The target was acylphosphatase from Methanosarcinaceae.

Target sequence: MSENNDNACAEVYVSGRVQGVYFRGFTQKVATRLGLVGYARNLPDGRVKVIAQGKRSLISELLDNLRIGPEHSSVESIDVSWVNTSDEFTEFSIKR

Starting minibinder sequence: SARRLIARFAREAGFKSPREIFEFLRRQLIDLTQAAEEFKAKGIGPGEQKEFAETYREAIALVKAFIEVYPDDPRVGELRRLLRELERALQ

All structures and binding changes described here were computed by a model, and none was measured.

Trial 1 introduced D31W and K42N into the starting design, the first baseline, and the modelled interaction got much weaker. On the binder's second helix, Asp31 had rested against target Arg17, while Lys42 had formed a salt bridge with target Glu71 and touched His72. The variant could not be placed reliably, but removing two charges that complemented the target was a plausible cause, as was the bulk of tryptophan.

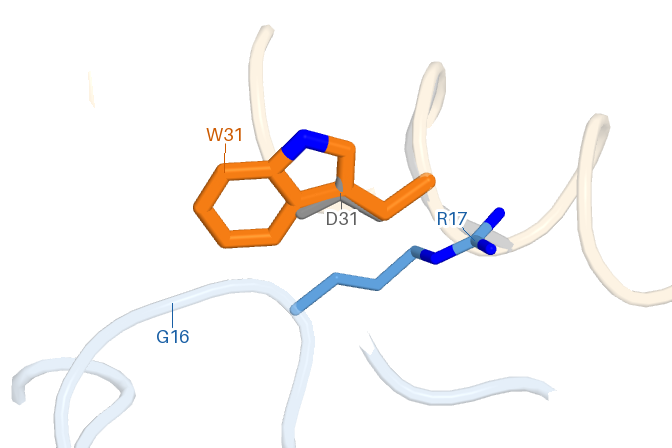
D31W overlaid on the baseline pose near target Gly16 and Arg17, with the old side chain gray, the new one orange and target residues blue. These views use one predicted model apiece and draw its polar contacts as dashes; the text follows the consensus of the predictions, so the two can differ.

Trial 2 paired E51S with E54D and gave a large predicted loss. On the binder's third helix, Glu51 had hydrogen-bonded to the backbone of target Tyr22, Phe23 and Gly25. Both glutamates had formed salt bridges with target Arg24, and Glu54 another with Arg96. The new contacts were uncertain, though the shorter side chains may have fallen short of these partners.

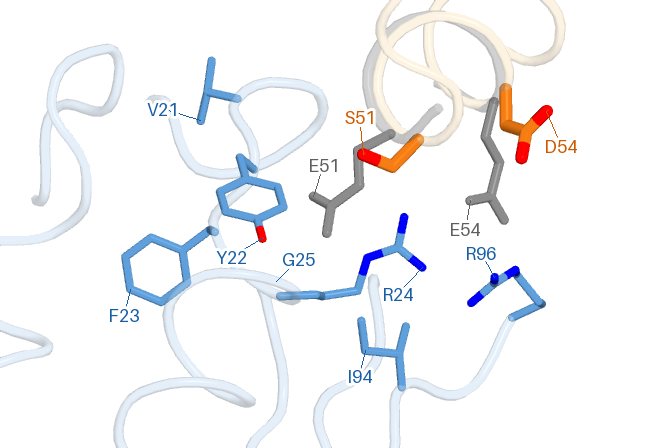
E51S and E54D overlaid on the baseline pose, with target Tyr22, Arg24 and Arg96.

In trial 3, E51S and T55A were predicted to destabilize the complex severely. Binder Thr55, a helical turn from Glu51, had lain against target Gln19 and Gly20 and hydrogen-bonded to the Gly20 backbone. No dependable structure emerged, but alanine lacks the hydroxyl for that bond, so the pair probably loosened two holds on one target loop.

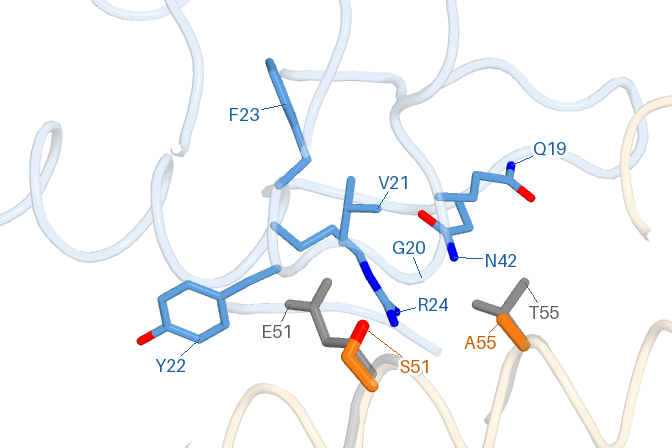
E51S and T55A superimposed on the baseline pose beside target Gln19 through Arg24.

With A13M and F24I, the variant in trial 4 was predicted to bind more weakly. Ala13 on the binder's first helix and Phe24 on its second had both touched target Pro44, with Phe24 also reaching Asp45. Methionine may have crowded this loop, or branched isoleucine covered it less well than a flat ring; the placement was too uncertain to tell.

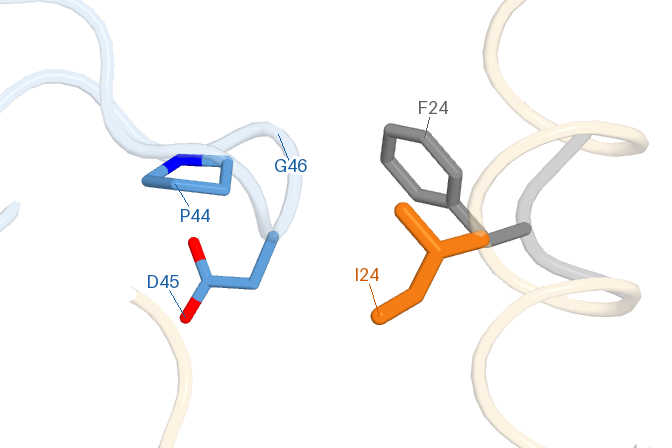
F24I beside target Pro44, Asp45 and Gly46.

Trial 5 combined E38Q and E54R, and the modelled interface deteriorated sharply. Glu38, on the binder's second helix, had made a salt bridge with target Arg17 and a hydrogen bond with His72. Glutamine removed its charge, while arginine at 54 put a positive charge where target Arg24 and Arg96 had met a negative one. Repulsion seemed likely, although the new geometry was unresolved.

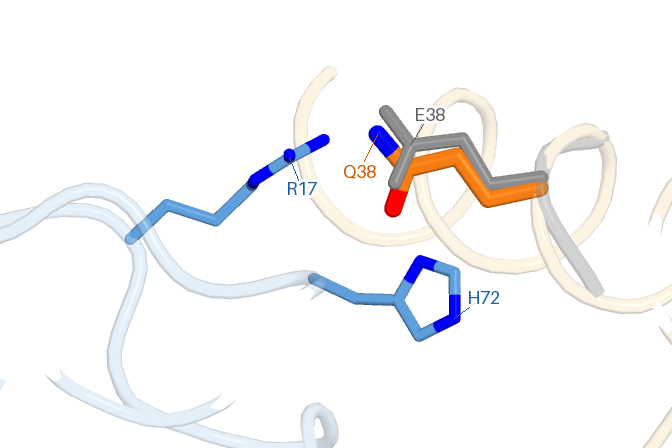
E38Q laid over the baseline pose near target Arg17 and His72.

Trial 6, E12Y with E51S, brought a large predicted loss. Glu12 on the binder's first helix had leaned on target Pro44, and neither replacement could be located with confidence. Serine at 51 had now fared badly with three different partners, which suggested that the carboxylate mattered, though E51S was never tested alone.

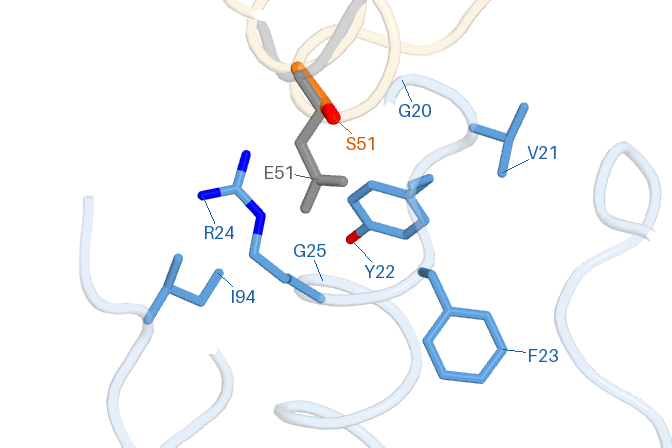
E51S overlaid on the baseline pose beside target Gly20 through Gly25.

E12F and E38D made the modelled interaction weaker in trial 7. Aspartate kept the charge of binder Glu38 but, being one carbon shorter, may have struggled to reach both target Arg17 and His72. Without a trustworthy structure, a poor fit of phenylalanine beside target Pro44 remained possible too.

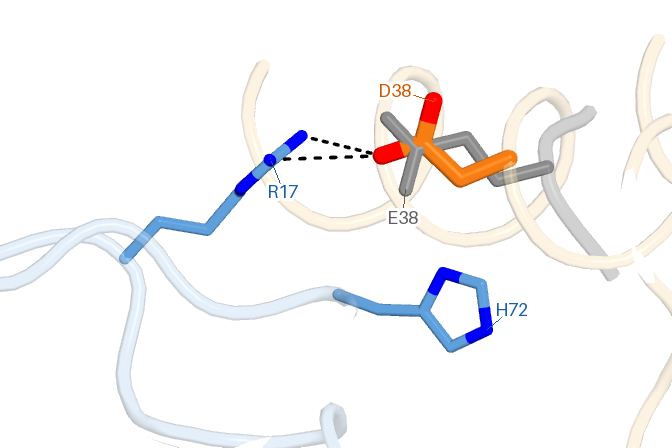
E38D with target Arg17 and His72.

Trial 8 introduced Q28R and E58Y, and the binder was predicted to bind more tightly. On its second helix, Arg28 hydrogen-bonded to target Gln19 as glutamine had, while position 58 on the third helix had no lasting target contact before or after. Elsewhere, binder Phe9 and Gln34 lost their packing against target Pro44 and Arg17, respectively, and Glu51 lost its bond to the target Phe23 backbone. These contacts did not explain the gain. Both mutations entered the baseline.

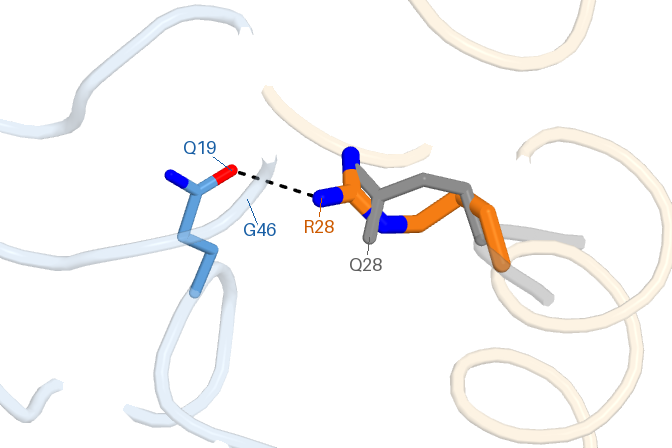
Q28R near target Gln19 and Gly46.

In trial 9, A35R and E54M were predicted to destabilize the complex greatly. Ala35, on the binder's second helix, had only grazed target Arg17 and Val21, and in this baseline Glu54 made little contact with target Arg24. The variant's position was unclear, but a long, positive side chain beside Arg17 could have caused crowding and repulsion, while methionine gave up a complementary charge.

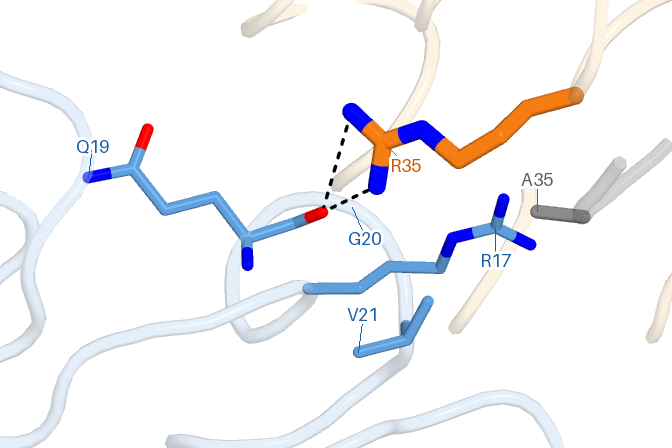
A35R near target Arg17, Gln19, Gly20 and Val21.

Trial 10 tested K42L and F52A, with a predicted loss. Leucine could not reproduce the salt bridge from binder Lys42 to target Glu71, and alanine removed a third-helix ring that had rested on target Gly20. Either might have been responsible, and the model offered no firm picture of the new contacts.

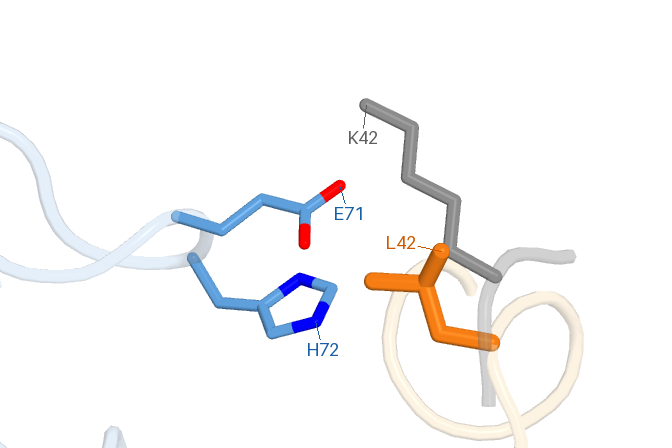
K42L superimposed on the baseline pose, with target Glu71 and His72.

After A35E and F39M in trial 11, the modelled interface deteriorated markedly. Phe39 on the binder's second helix had packed against target His72, and flexible methionine may have been a poor substitute for its ring. The new arrangement was uncertain, but large losses with either charge at binder position 35 hinted that space there was limited.

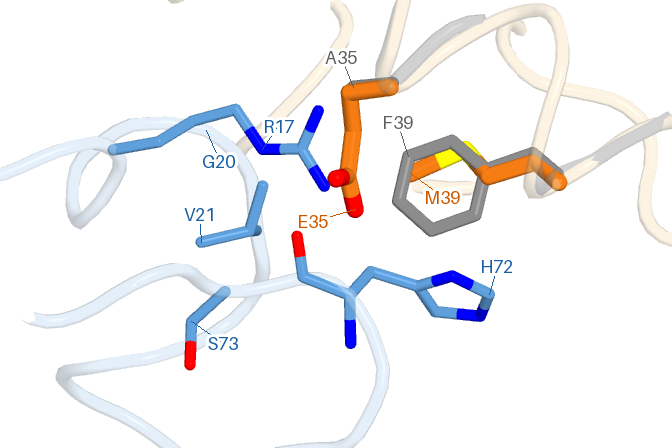
A35E and F39M laid over the baseline pose near target Arg17, Val21 and His72.

Trial 12 combined F9R, Q34F and E51D and produced a large predicted gain. In the baseline, binder Glu51 had touched target Gly20 and Tyr22 and hydrogen-bonded to their backbone. Asp51 kept those contacts and added a backbone bond to Val21 and a salt bridge with Arg24. Consecutive backbone NH groups can cradle a carboxylate, and the shorter side chain may have seated it better.

Binder Arg9 also packed against target Pro44, which Phe9 had only brushed, and Phe34 lay against target Arg17 in place of glutamine's hydrogen bond. Binder Arg28 and Thr55 gained packing with target Gln19, while Glu38 lost its salt bridge to Arg17. No single mutation could be credited, and all three were carried forward.

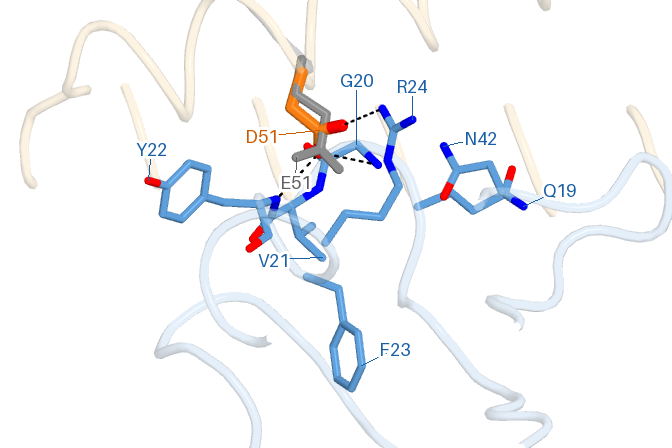
E51D beside target Gly20, Val21, Tyr22 and Arg24.

With F39Y and Y70F in trial 13, the modelled interaction got stronger. Binder Tyr39 rested on target His72 as phenylalanine had, preserving an aromatic contact. Position 70, in a binder loop, had no persistent target contact with either side chain. The contacts left the gain unexplained, and both mutations joined the baseline.

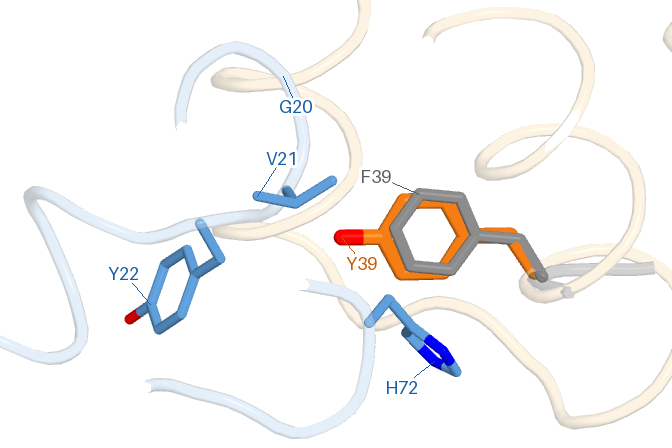
F39Y with target Gly20, Val21, Tyr22 and His72.

The trial 14 variant, carrying E38K and E54D, was predicted to bind far more weakly. Binder Glu38 had touched and hydrogen-bonded to target His72, and Glu54 had paired with target Arg24. No reliable placement was found, but reversing one charge and shortening the other side chain could have disrupted both interactions.

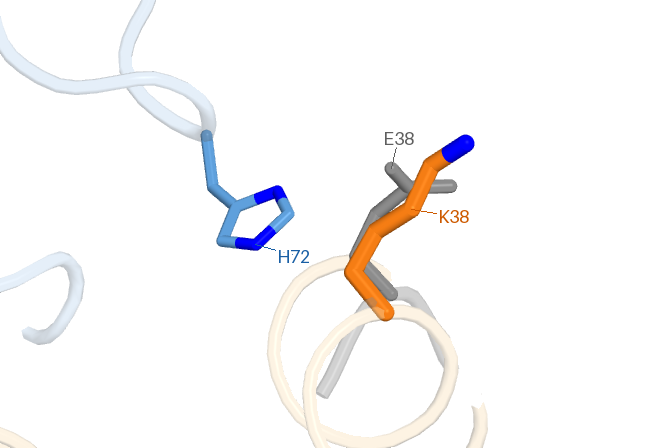
E38K next to target His72.

Trial 15 restored two starting residues through F34Q and D51E, and the predicted loss was large. It put at risk both the packing of binder Phe34 on target Arg17 and the bonding network of Asp51, although the resulting contacts were uncertain. Because binder Arg9 remained, the result supported a real contribution from Phe34, Asp51 or both.

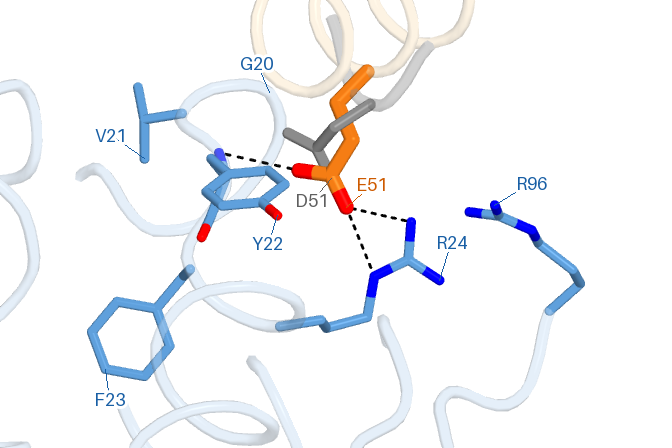
D51E near target Gly20 through Arg24 and Arg96.

Trial 16 made E12Q, E38L and E54K, and the modelled interface deteriorated greatly. Binder Gln12 still touched target Pro44, and Leu38 still touched His72 but could not hydrogen-bond to it. Lys54 lost the salt bridge with target Arg24 and sat near the similarly charged Arg96. Packing also disappeared from binder Arg28 and Thr55 to target Gln19, and from Asp51 to Tyr22. Lost polar bonds and repulsion were the likely causes.

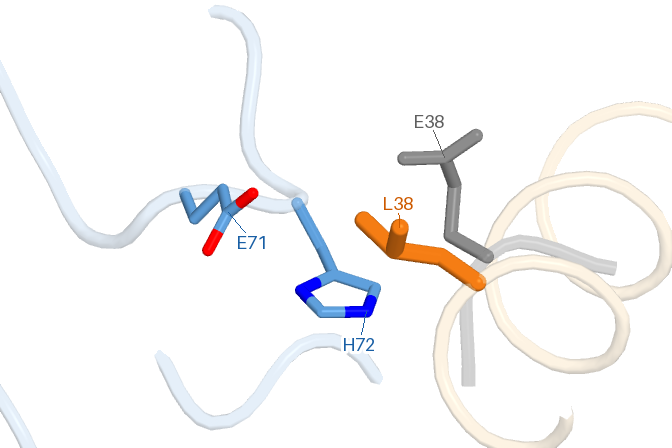
E38L beside target Glu71 and His72.

The best design overall came from trial 13. It carried F9R, Q28R, Q34F, F39Y, E51D, E58Y and Y70F, and was predicted to bind much more tightly than the starting design, with a confidently modelled interface.

Final sequence: SARRLIARRAREAGFKSPREIFEFLRRRLIDLTFAAEEYKAKGIGPGEQKDFAETYRYAIALVKAFIEVFPDDPRVGELRRLLRELERALQ

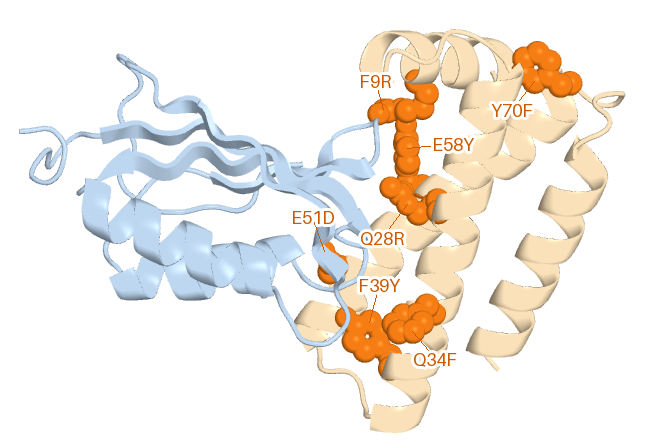
The final complex, with the target pale blue, the binder pale orange and side chains that differ from the start shown as orange spheres.

The predictions favored a binder that offered a carboxylate to the backbone of target Gly20, Val21 and Tyr22. Binder Asp51 filled that role in the best design, supported by the hydroxyl of Thr55 at target Gly20 and by Glu54 at Arg24. Along the binder's second helix, the favored combination had aromatic rings at 34 and 39 against target Arg17 and His72, Asp31 beside Arg17, and hydrogen bonds from Arg28 to target Gln19 and from Glu38 to His72. Positive binder residues met the target's acids, Lys42 with Glu71 and Arg27 with Glu76, while binder Arg9, Glu12, Ala13 and Phe24 covered the target's Pro44 and Asp45 loop.

The predictions disfavored binders with serine at 51, long charged residues at 35, or shortened, neutralized or reversed acids at 38 and 54, along with those that gave up Lys42, Phe52 or Thr55. Since every trial changed at least two residues, these preferences were inferences from combinations of mutations.